# Interface mutations in a minibinder against a MarR family regulator

The starting design was a 71-residue minibinder with three helices, modelled against a largely helical surface of a DNA-binding MarR family transcriptional regulator from Eubacteriales. All structures and effects on binding were computed predictions, not measurements.

Target sequence: MEQKRGELLNQVWNLQNEAYDLMCEYDAMPHRYGECMLYQAEAHMIDLIALYPGITAADLAKVLRKTPSACSQTLRKLREKGLVEQLRNTANNRQYMLRLTESGQALYRDHSAFSADCQQRTFDRMAEFTEEELALYLRVQKRINEAYADDVRRSREHFT

Starting design: MTPNEREAARLAAEIRRLLAQLIAALARGDDARAEELRRQLKETAMRVPAGDPEDVDLGRLAFYAGTQPPQ

Predicted structure:
């Protein structure tokens, strides 16, 4: 009985590592939307601009936790692709607001539809599980996430 | 409007409000407030129901904005 419990806990642990590796692989891939190839970081930038029209590049970088240089470089690429445009700030000409172009909005909708389809396919794979089983998984995963967060905090304290 | 649709609309409005507040807090350098707002965005994002693609995107964005990076 206790050997079986330890085996199950080890399997849970290894599945977390496998899930992490798969997520990293997915994020490292560029994805095609029409004639554009975008990485997930670029897609997140388009998402934020779509959902908060008028955001400045400085605020965009802060929300996404990017350096100003990395953010500016990505925005330049998106502008060169005709997906994002700059608008003058009506209150301050020294700051530009960001907006999606018509093409950028179309790309945003394509990305949104793909993301929703991916999510739905995952949910369809869960159809065999009951609500009680899913709720149990939520409790277990939350406990694991708490352990990860604690390890992160303790690691920062140990090496500082 | 169904109860589920009313709740989804309420959560979407809350996420947009929290995001605007996060942007304002970041702009003024209020890091303590910004961290609290990121936490609230993540918690709210976890309650967004599946379905409409725009709601899924809003929830994902709120989750990304709420997730703290490693230091």
């Amino acid at each position: 009985m206790e050997q079986k419990r330890g085996e199950l806990l080890n399997q849970v642990w290894n599945l977390q590592n496998e899930a992490y590796d798969l997520m990293c692989e997915y994020d490292a891939m560029p994805h095609r939307y029409g004639e554009c190839m975008l990485y997930q970081a670029e897609a997140h930038m388009i998402d934020l601009i779509a959902l908060y029209p008028g955001i400045t590049a400085a605020d965009l970088a802060k929300v996404l936790r990017k350096t100003p240089s990395a953010c500016s470089q990505t925005l330049r690429k998106l502008r060169e692709k005709g997906l994002v445009e700059q608008l003058r700030n009506t209150a301050n000409n020294r700051q530009y607001m960001l907006r999606l172009t018509e093409s950028g909005q179309a790309l945003y909708r394509d990305h949104s539809a793909f993301s929703a389809d991916c999510q739905q396919r995952t949910f369809d794979r869960m159809a065999e599980f009951t609500e009680e089983e899913l709720a149990l998984y939520l409790r277990v995963q939350k406990r694991i996430n708490e352990a990860y967060a604690d390890d992160v905090r303790r690691s920062r304290e140990h090496f500082t | 409007m169904t109860p589920n649709e009313r709740e989804a609309a309420r959560l979407a409005a809350e996420i947009r409000r929290l995001l605007a507040q996060l942007i304002a807090a970041l702009a003024r350098g209020d890091d303590a407030r910004a961290e609290e707002l990121r936490r609230q965005l993540k918690e709210t994002a976890m309650r967004v129901p599946a379905g409409d693609p725009e709601d899924v995107d809003l929830g994902r964005l709120a989750f990304y904005a709420g997730t703290q990076p490693p230091q």

Binder helix 1 lay across target Leu48, Leu51, Tyr52 and Ile55 and extended to Asp59, Lys62 and Val63. From helix 2, binder Arg38 hydrogen-bonded to the backbone of target Lys62 and Val63. Helix 3 spanned two target regions, one formed by His44, Leu48 and Leu51 and the other by Tyr108, Ser112 and Ala116. Each variant was compared with the baseline, the best design up to that point.

(1) R16I replaced binder Arg16 in helix 1, which hydrogen-bonded to the backbone of target Leu51. The mutation seemed to diminish predicted affinity and was dropped. The variant could not be placed reliably on the target. An isoleucine side chain has neither the reach of arginine nor its hydrogen-bond donors, which may explain the decline.

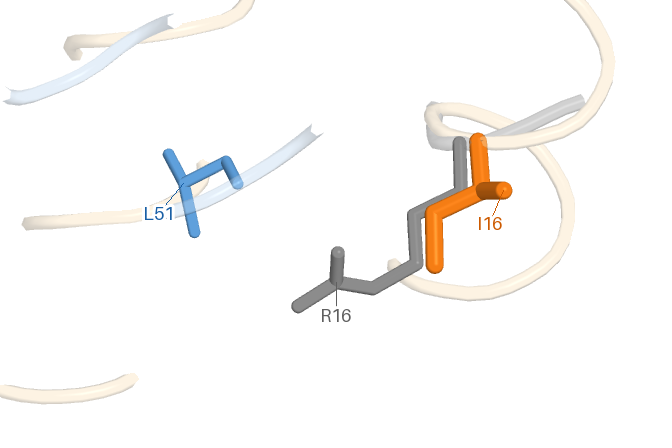
R16I laid onto the earlier design's pose near target Leu51, with the old side chain gray, the new one orange and the target residue blue. These views use one predicted model apiece and draw its polar contacts as dashes; only those that persist from model to model count as bonds in the text.

(2) R16M/L58K changed the same arginine together with binder Leu58 in helix 3, which rested against target Leu51. With this pair, the modelled association deteriorated sharply, and the starting design remained the baseline. No dependable binding geometry emerged. Losing the hydrogen bond and placing a charge beside a leucine could both have contributed, but their effects were not separated.

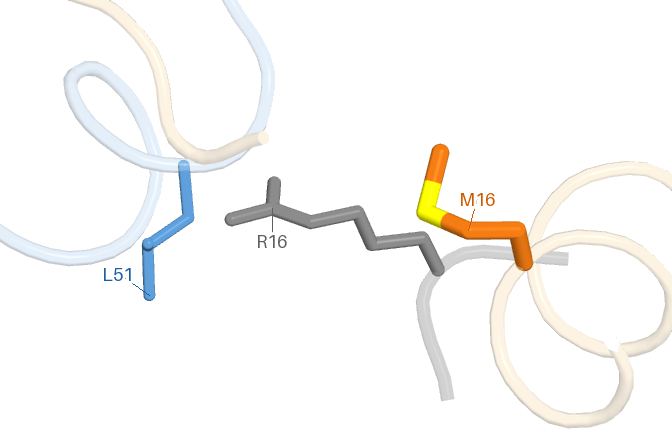
R16M laid onto the earlier design's pose, with target Leu51.

(3) L58T altered only binder Leu58, the helix 3 contact with target Leu51. For this variant, predicted binding improved greatly, and it became the baseline. Thr58 still touched Leu51, while binder Pro53 and Glu54 gained contacts with target Ala113 and Tyr108, respectively. Binder Leu19 lost contact with target Tyr52, and binder Asp57 gave up its hydrogen bond to target Tyr108 and lay near target Asp47. The smaller side chain may have let helix 3 settle more favorably.

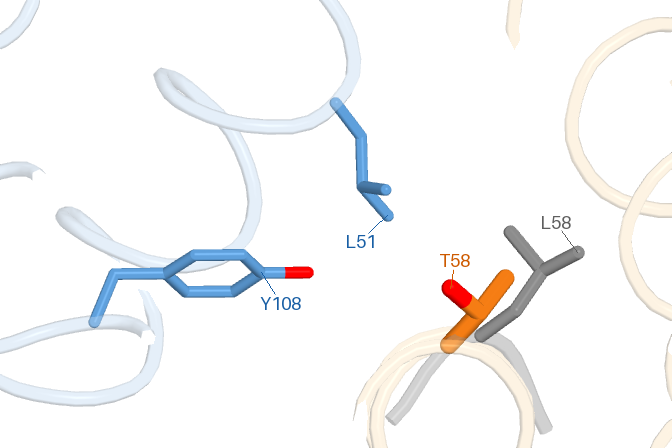
L58T with target Leu51 and Tyr108.

(4) D57N replaced binder Asp57 in helix 3, which hydrogen-bonded to target Ser112 but sat close to the like charge of target Asp47. Against the baseline, the variant was predicted to bind more strongly, and it was carried forward. Asn57 kept the bond to Ser112 and added one to Asp47. A neutral amide of similar size probably turned a repulsion between carboxylates into a favorable pairing.

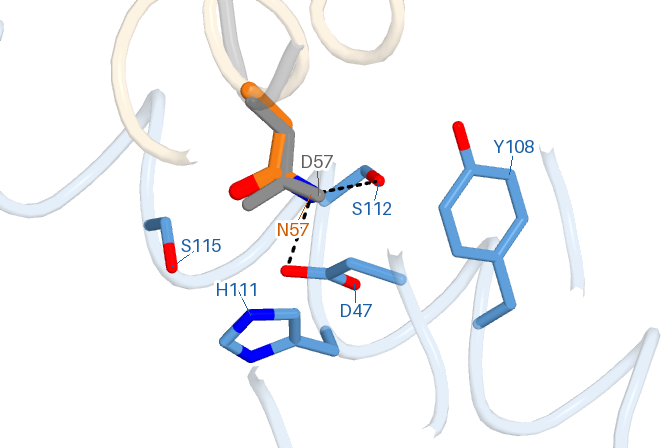
D57N with target Asp47, Tyr108, His111, Ser112 and Ser115.

(5) P69K changed Pro69 in the binder's C-terminal loop, which only grazed target Arg65. The binder with P69K was a far weaker predicted hit than the baseline and was set aside. Its position on the target was uncertain. The slight original contact did not explain so large an effect, although lysine might have loosened the loop or been repelled by Arg65.

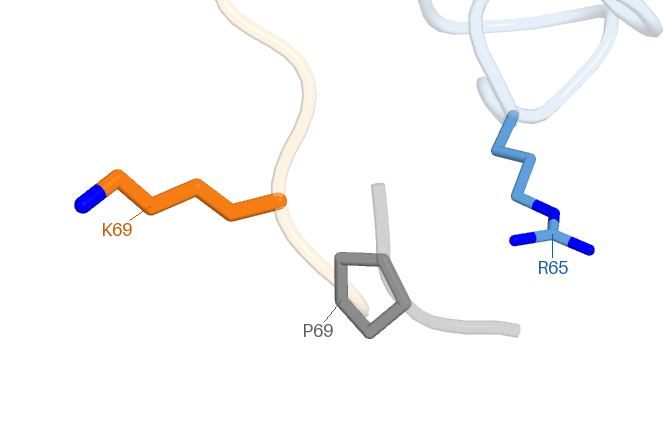
P69K laid onto the earlier design's pose, with target Arg65.

(6) A20Y replaced binder Ala20 in helix 1, which lay against target Tyr52. The mutation seemed to diminish computed affinity severely and was not kept. The prediction gave no trustworthy arrangement of the two chains. The helix probably approached Tyr52 closely enough to admit a methyl group but not an aromatic ring.

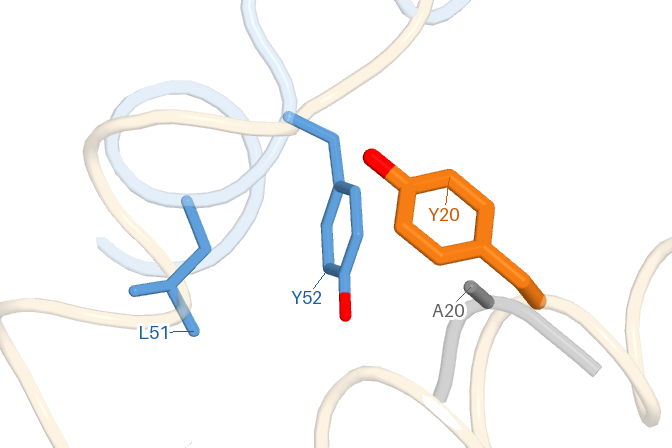
A20Y laid onto the earlier design's pose, with target Leu51 and Tyr52.

(7) L19V shortened binder Leu19 in helix 1, which made marginal contact with target Leu51. With L19V, the modelled association deteriorated greatly, so the baseline stood. New contacts could not be assigned reliably, and the old one offered little explanation. Valine branches nearer the backbone and favors helices less than leucine, so it may have disturbed the binder's own packing.

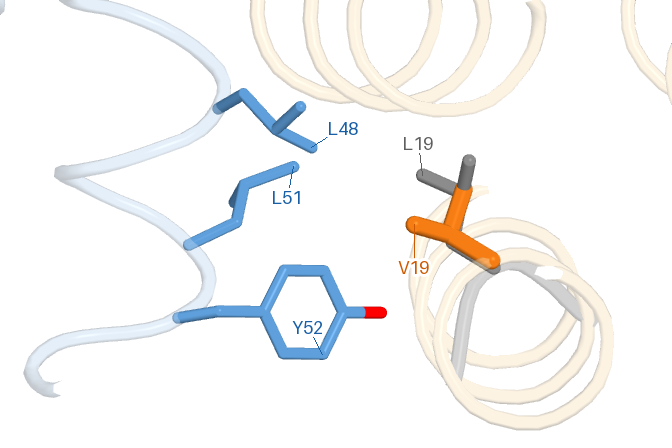
L19V laid onto the earlier design's pose, with target Leu48, Leu51 and Tyr52.

(8) R17V replaced binder Arg17, a helix 1 residue with no persistent target contact. For this variant, predicted binding remained about the same, and the mutation was not adopted. Val17 also stayed clear of the target, which probably explains why a change in both size and charge mattered so little.

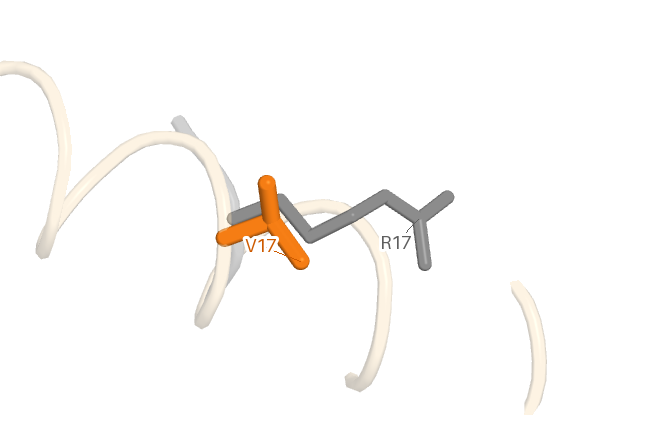
R17V, with no target residue close enough to be drawn.

(9) L26I exchanged binder Leu26 in helix 1, which touched target Lys62 and Val63, for its isomer. Relative to the baseline, computed binding was weaker, and leucine was retained. Ile26 met the same two residues, so the contacts alone did not account for the result. The shape of leucine may simply have fitted this surface better.

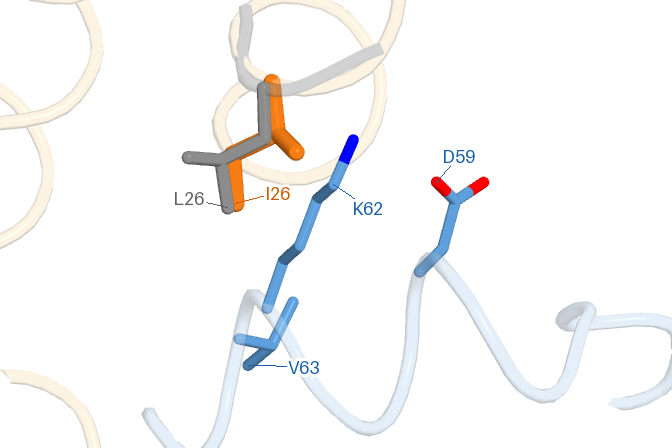
L26I with target Asp59, Lys62 and Val63.

(10) N57Y replaced binder Asn57, which hydrogen-bonded to target Asp47 and Ser112. The binder with N57Y was a weaker predicted hit and was not taken further. Tyr57 hydrogen-bonded to target Asp47 and His111 and pressed against both, as well as Tyr108, Ser112 and Ser115. However, the bond to Ser112 disappeared, as did the contacts of binder Arg16 with target Leu51 and binder Glu54 with target Tyr108. The large ring apparently gained local contacts at the expense of the wider fit.

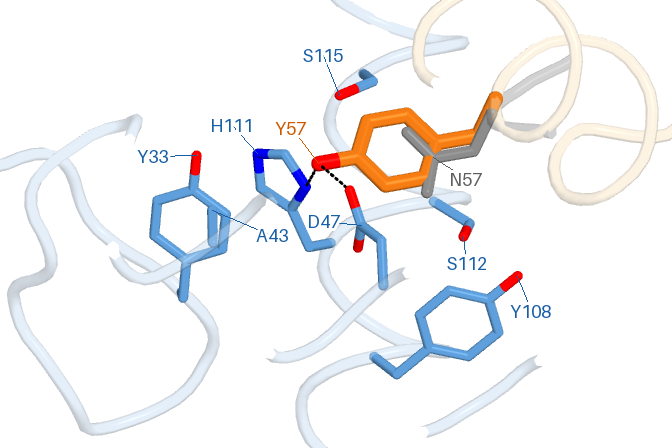
N57Y with nearby target residues, including Asp47, Tyr108, His111, Ser112 and Ser115.

(11) L61H changed binder Leu61 in helix 3, which nestled against target Asp47, Leu48 and Leu51. The mutation seemed to diminish predicted affinity greatly and was discarded. No reliable complex was obtained. A polar, flat imidazole was probably a poor match for the two target leucines.

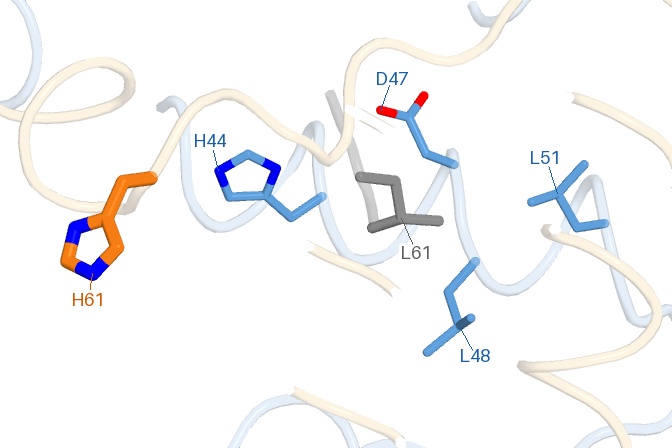
L61H laid onto the earlier design's pose, with target His44, Asp47, Leu48 and Leu51.

(12) A27R lengthened binder Ala27 in helix 1, which scarcely reached target Asp59 and Lys62. With A27R, the modelled association improved, giving a new baseline. Arg27 formed a salt bridge with Asp59. The long, positive side chain presumably helped by engaging a carboxylate that alanine could not pair with.

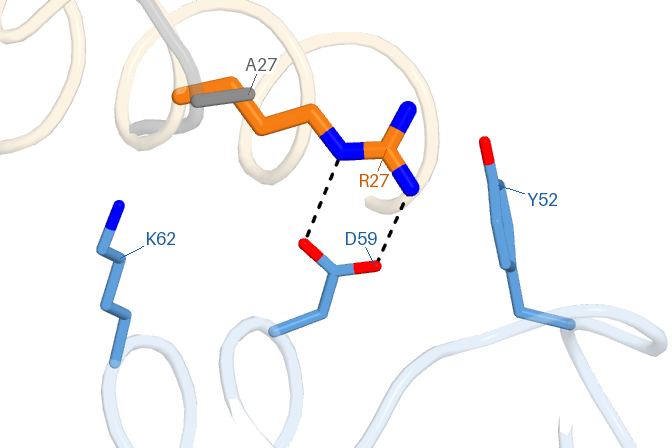
A27R with target Tyr52, Asp59 and Lys62.

(13) A50P/R60M changed binder Ala50, in the loop before helix 3, and binder Arg60, within that helix. The alanine brushed target Gln120, and the arginine rested on target Ser115. For this variant, predicted binding improved, and both mutations were kept. Pro50 contacted target Phe123, Met60 lay against target Ser115 and Gln119, and binder Gln71 gained a contact with target Lys66. Proline may have stiffened the loop and methionine may have packed better, but neither was tested alone.

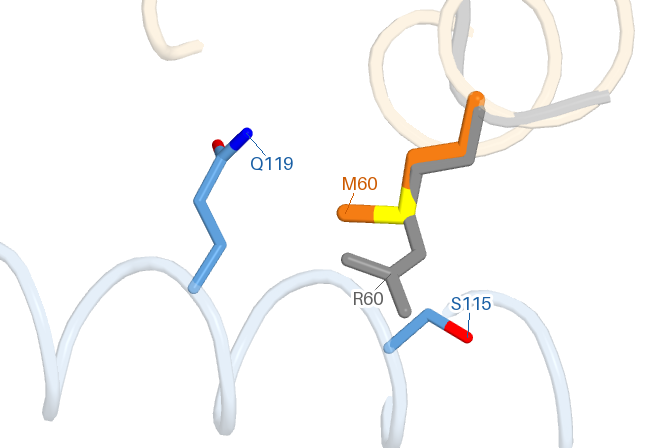
R60M with target Ser115 and Gln119.

(14) T58K replaced binder Thr58, which sat against target Leu51. Compared with the baseline, the variant was computed to bind more weakly, so threonine stayed. Lys58 still touched Leu51, but binder Gln71 lost its contact with target Lys66. Since both leucine and lysine fared worse than threonine, this position probably suited a compact side chain.

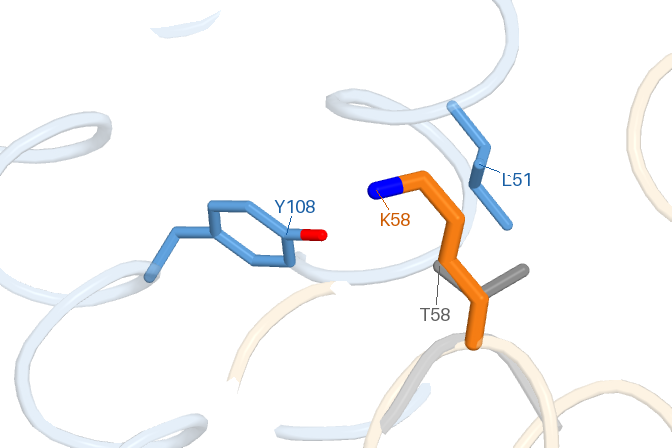
T58K with target Leu51 and Tyr108.

(15) L61N replaced binder Leu61, which by then contacted target His44, Asp47, Leu48 and Leu51. The binder with L61N was a weaker predicted hit, leaving the baseline unchanged. Asn61 touched and hydrogen-bonded to Asp47 but lost the other partners. As with histidine, a polar group seemed unable to substitute for hydrophobic packing here.

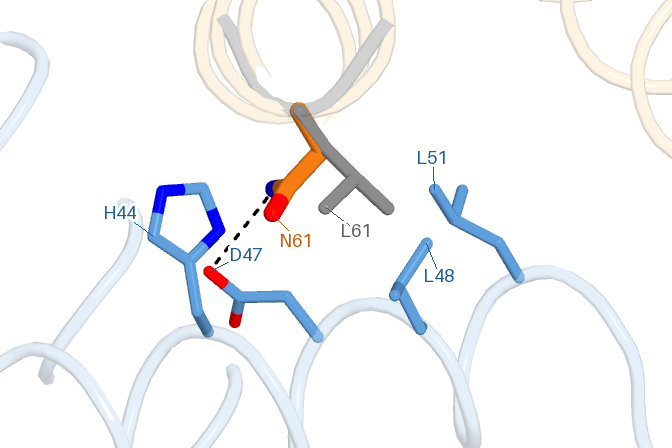
L61N with target His44, Asp47, Leu48 and Leu51.

(16) Y64Q replaced binder Tyr64 in helix 3, which leaned on target His44 and Leu64. The mutation seemed to diminish modelled affinity and was not retained. Gln64 kept only the His44 contact. In the binder's tail, Gln68 and Gln71 lost their hydrogen bonds with target Arg65, and Gln71 no longer packed against it, although Pro69 now did. The aromatic ring may have both covered target Leu64 and helped position the tail.

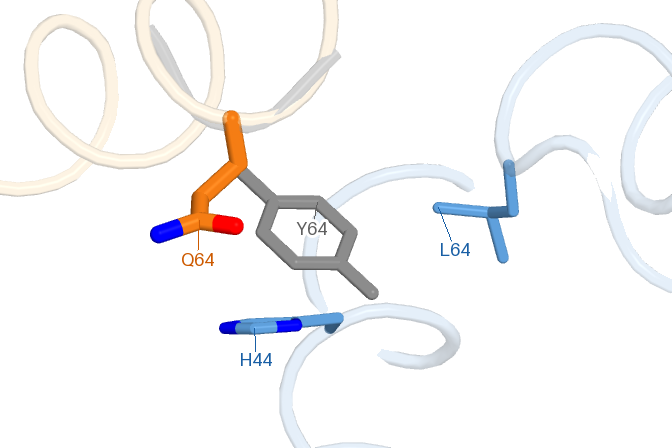
Y64Q with target His44 and Leu64.

The best design was variant 13, which carried A27R/A50P/D57N/L58T/R60M. It was predicted to bind far better than the starting design, and its interface was modelled with confidence.

Final design: MTPNEREAARLAAEIRRLLAQLIAALRRGDDARAEELRRQLKETAMRVPPGDPEDVNTGMLAFYAGTQPPQ

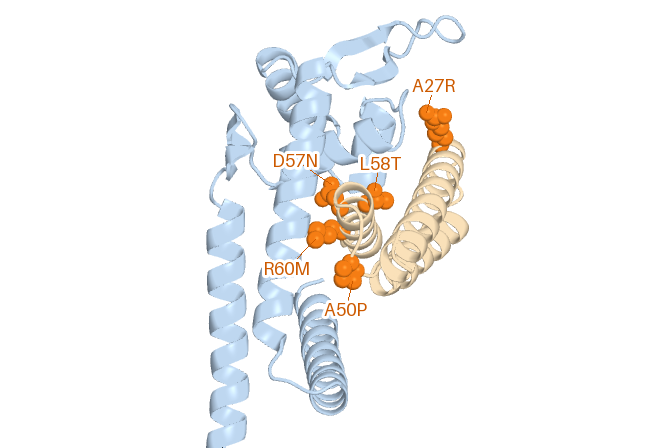
The whole final complex, with the target pale blue, the binder pale orange and the side chains that differ from the start as orange spheres.

Overall, the predictions favored a closely fitted hydrophobic center over target Leu48, Leu51 and Tyr52. On the binder, this meant leucine at positions 19 and 61, a small alanine at 20 and a compact threonine at 58, the substitution with the largest gain. Arginine was preferred at binder position 16, although in the final model it packed against target Leu51 without the original hydrogen bond. Binder Leu26 extended the packing to target Lys62 and Val63, and binder Tyr64 to target His44 and Leu64.

Around that center, the predictions favored matched polar groups: a small neutral amide at binder position 57 for target Asp47, His111 and Ser112, and a long positive side chain at 27 for target Asp59. Binder Pro50 and Met60 were favored as a pair along target Ser115, Gln119 and Phe123. The binder changes to avoid were bulky side chains at 20, 57 or 58, beta-branched ones at 16, 19 or 26, polar ones at 61, glutamine in place of the ring at 64, and lysine in place of Pro69.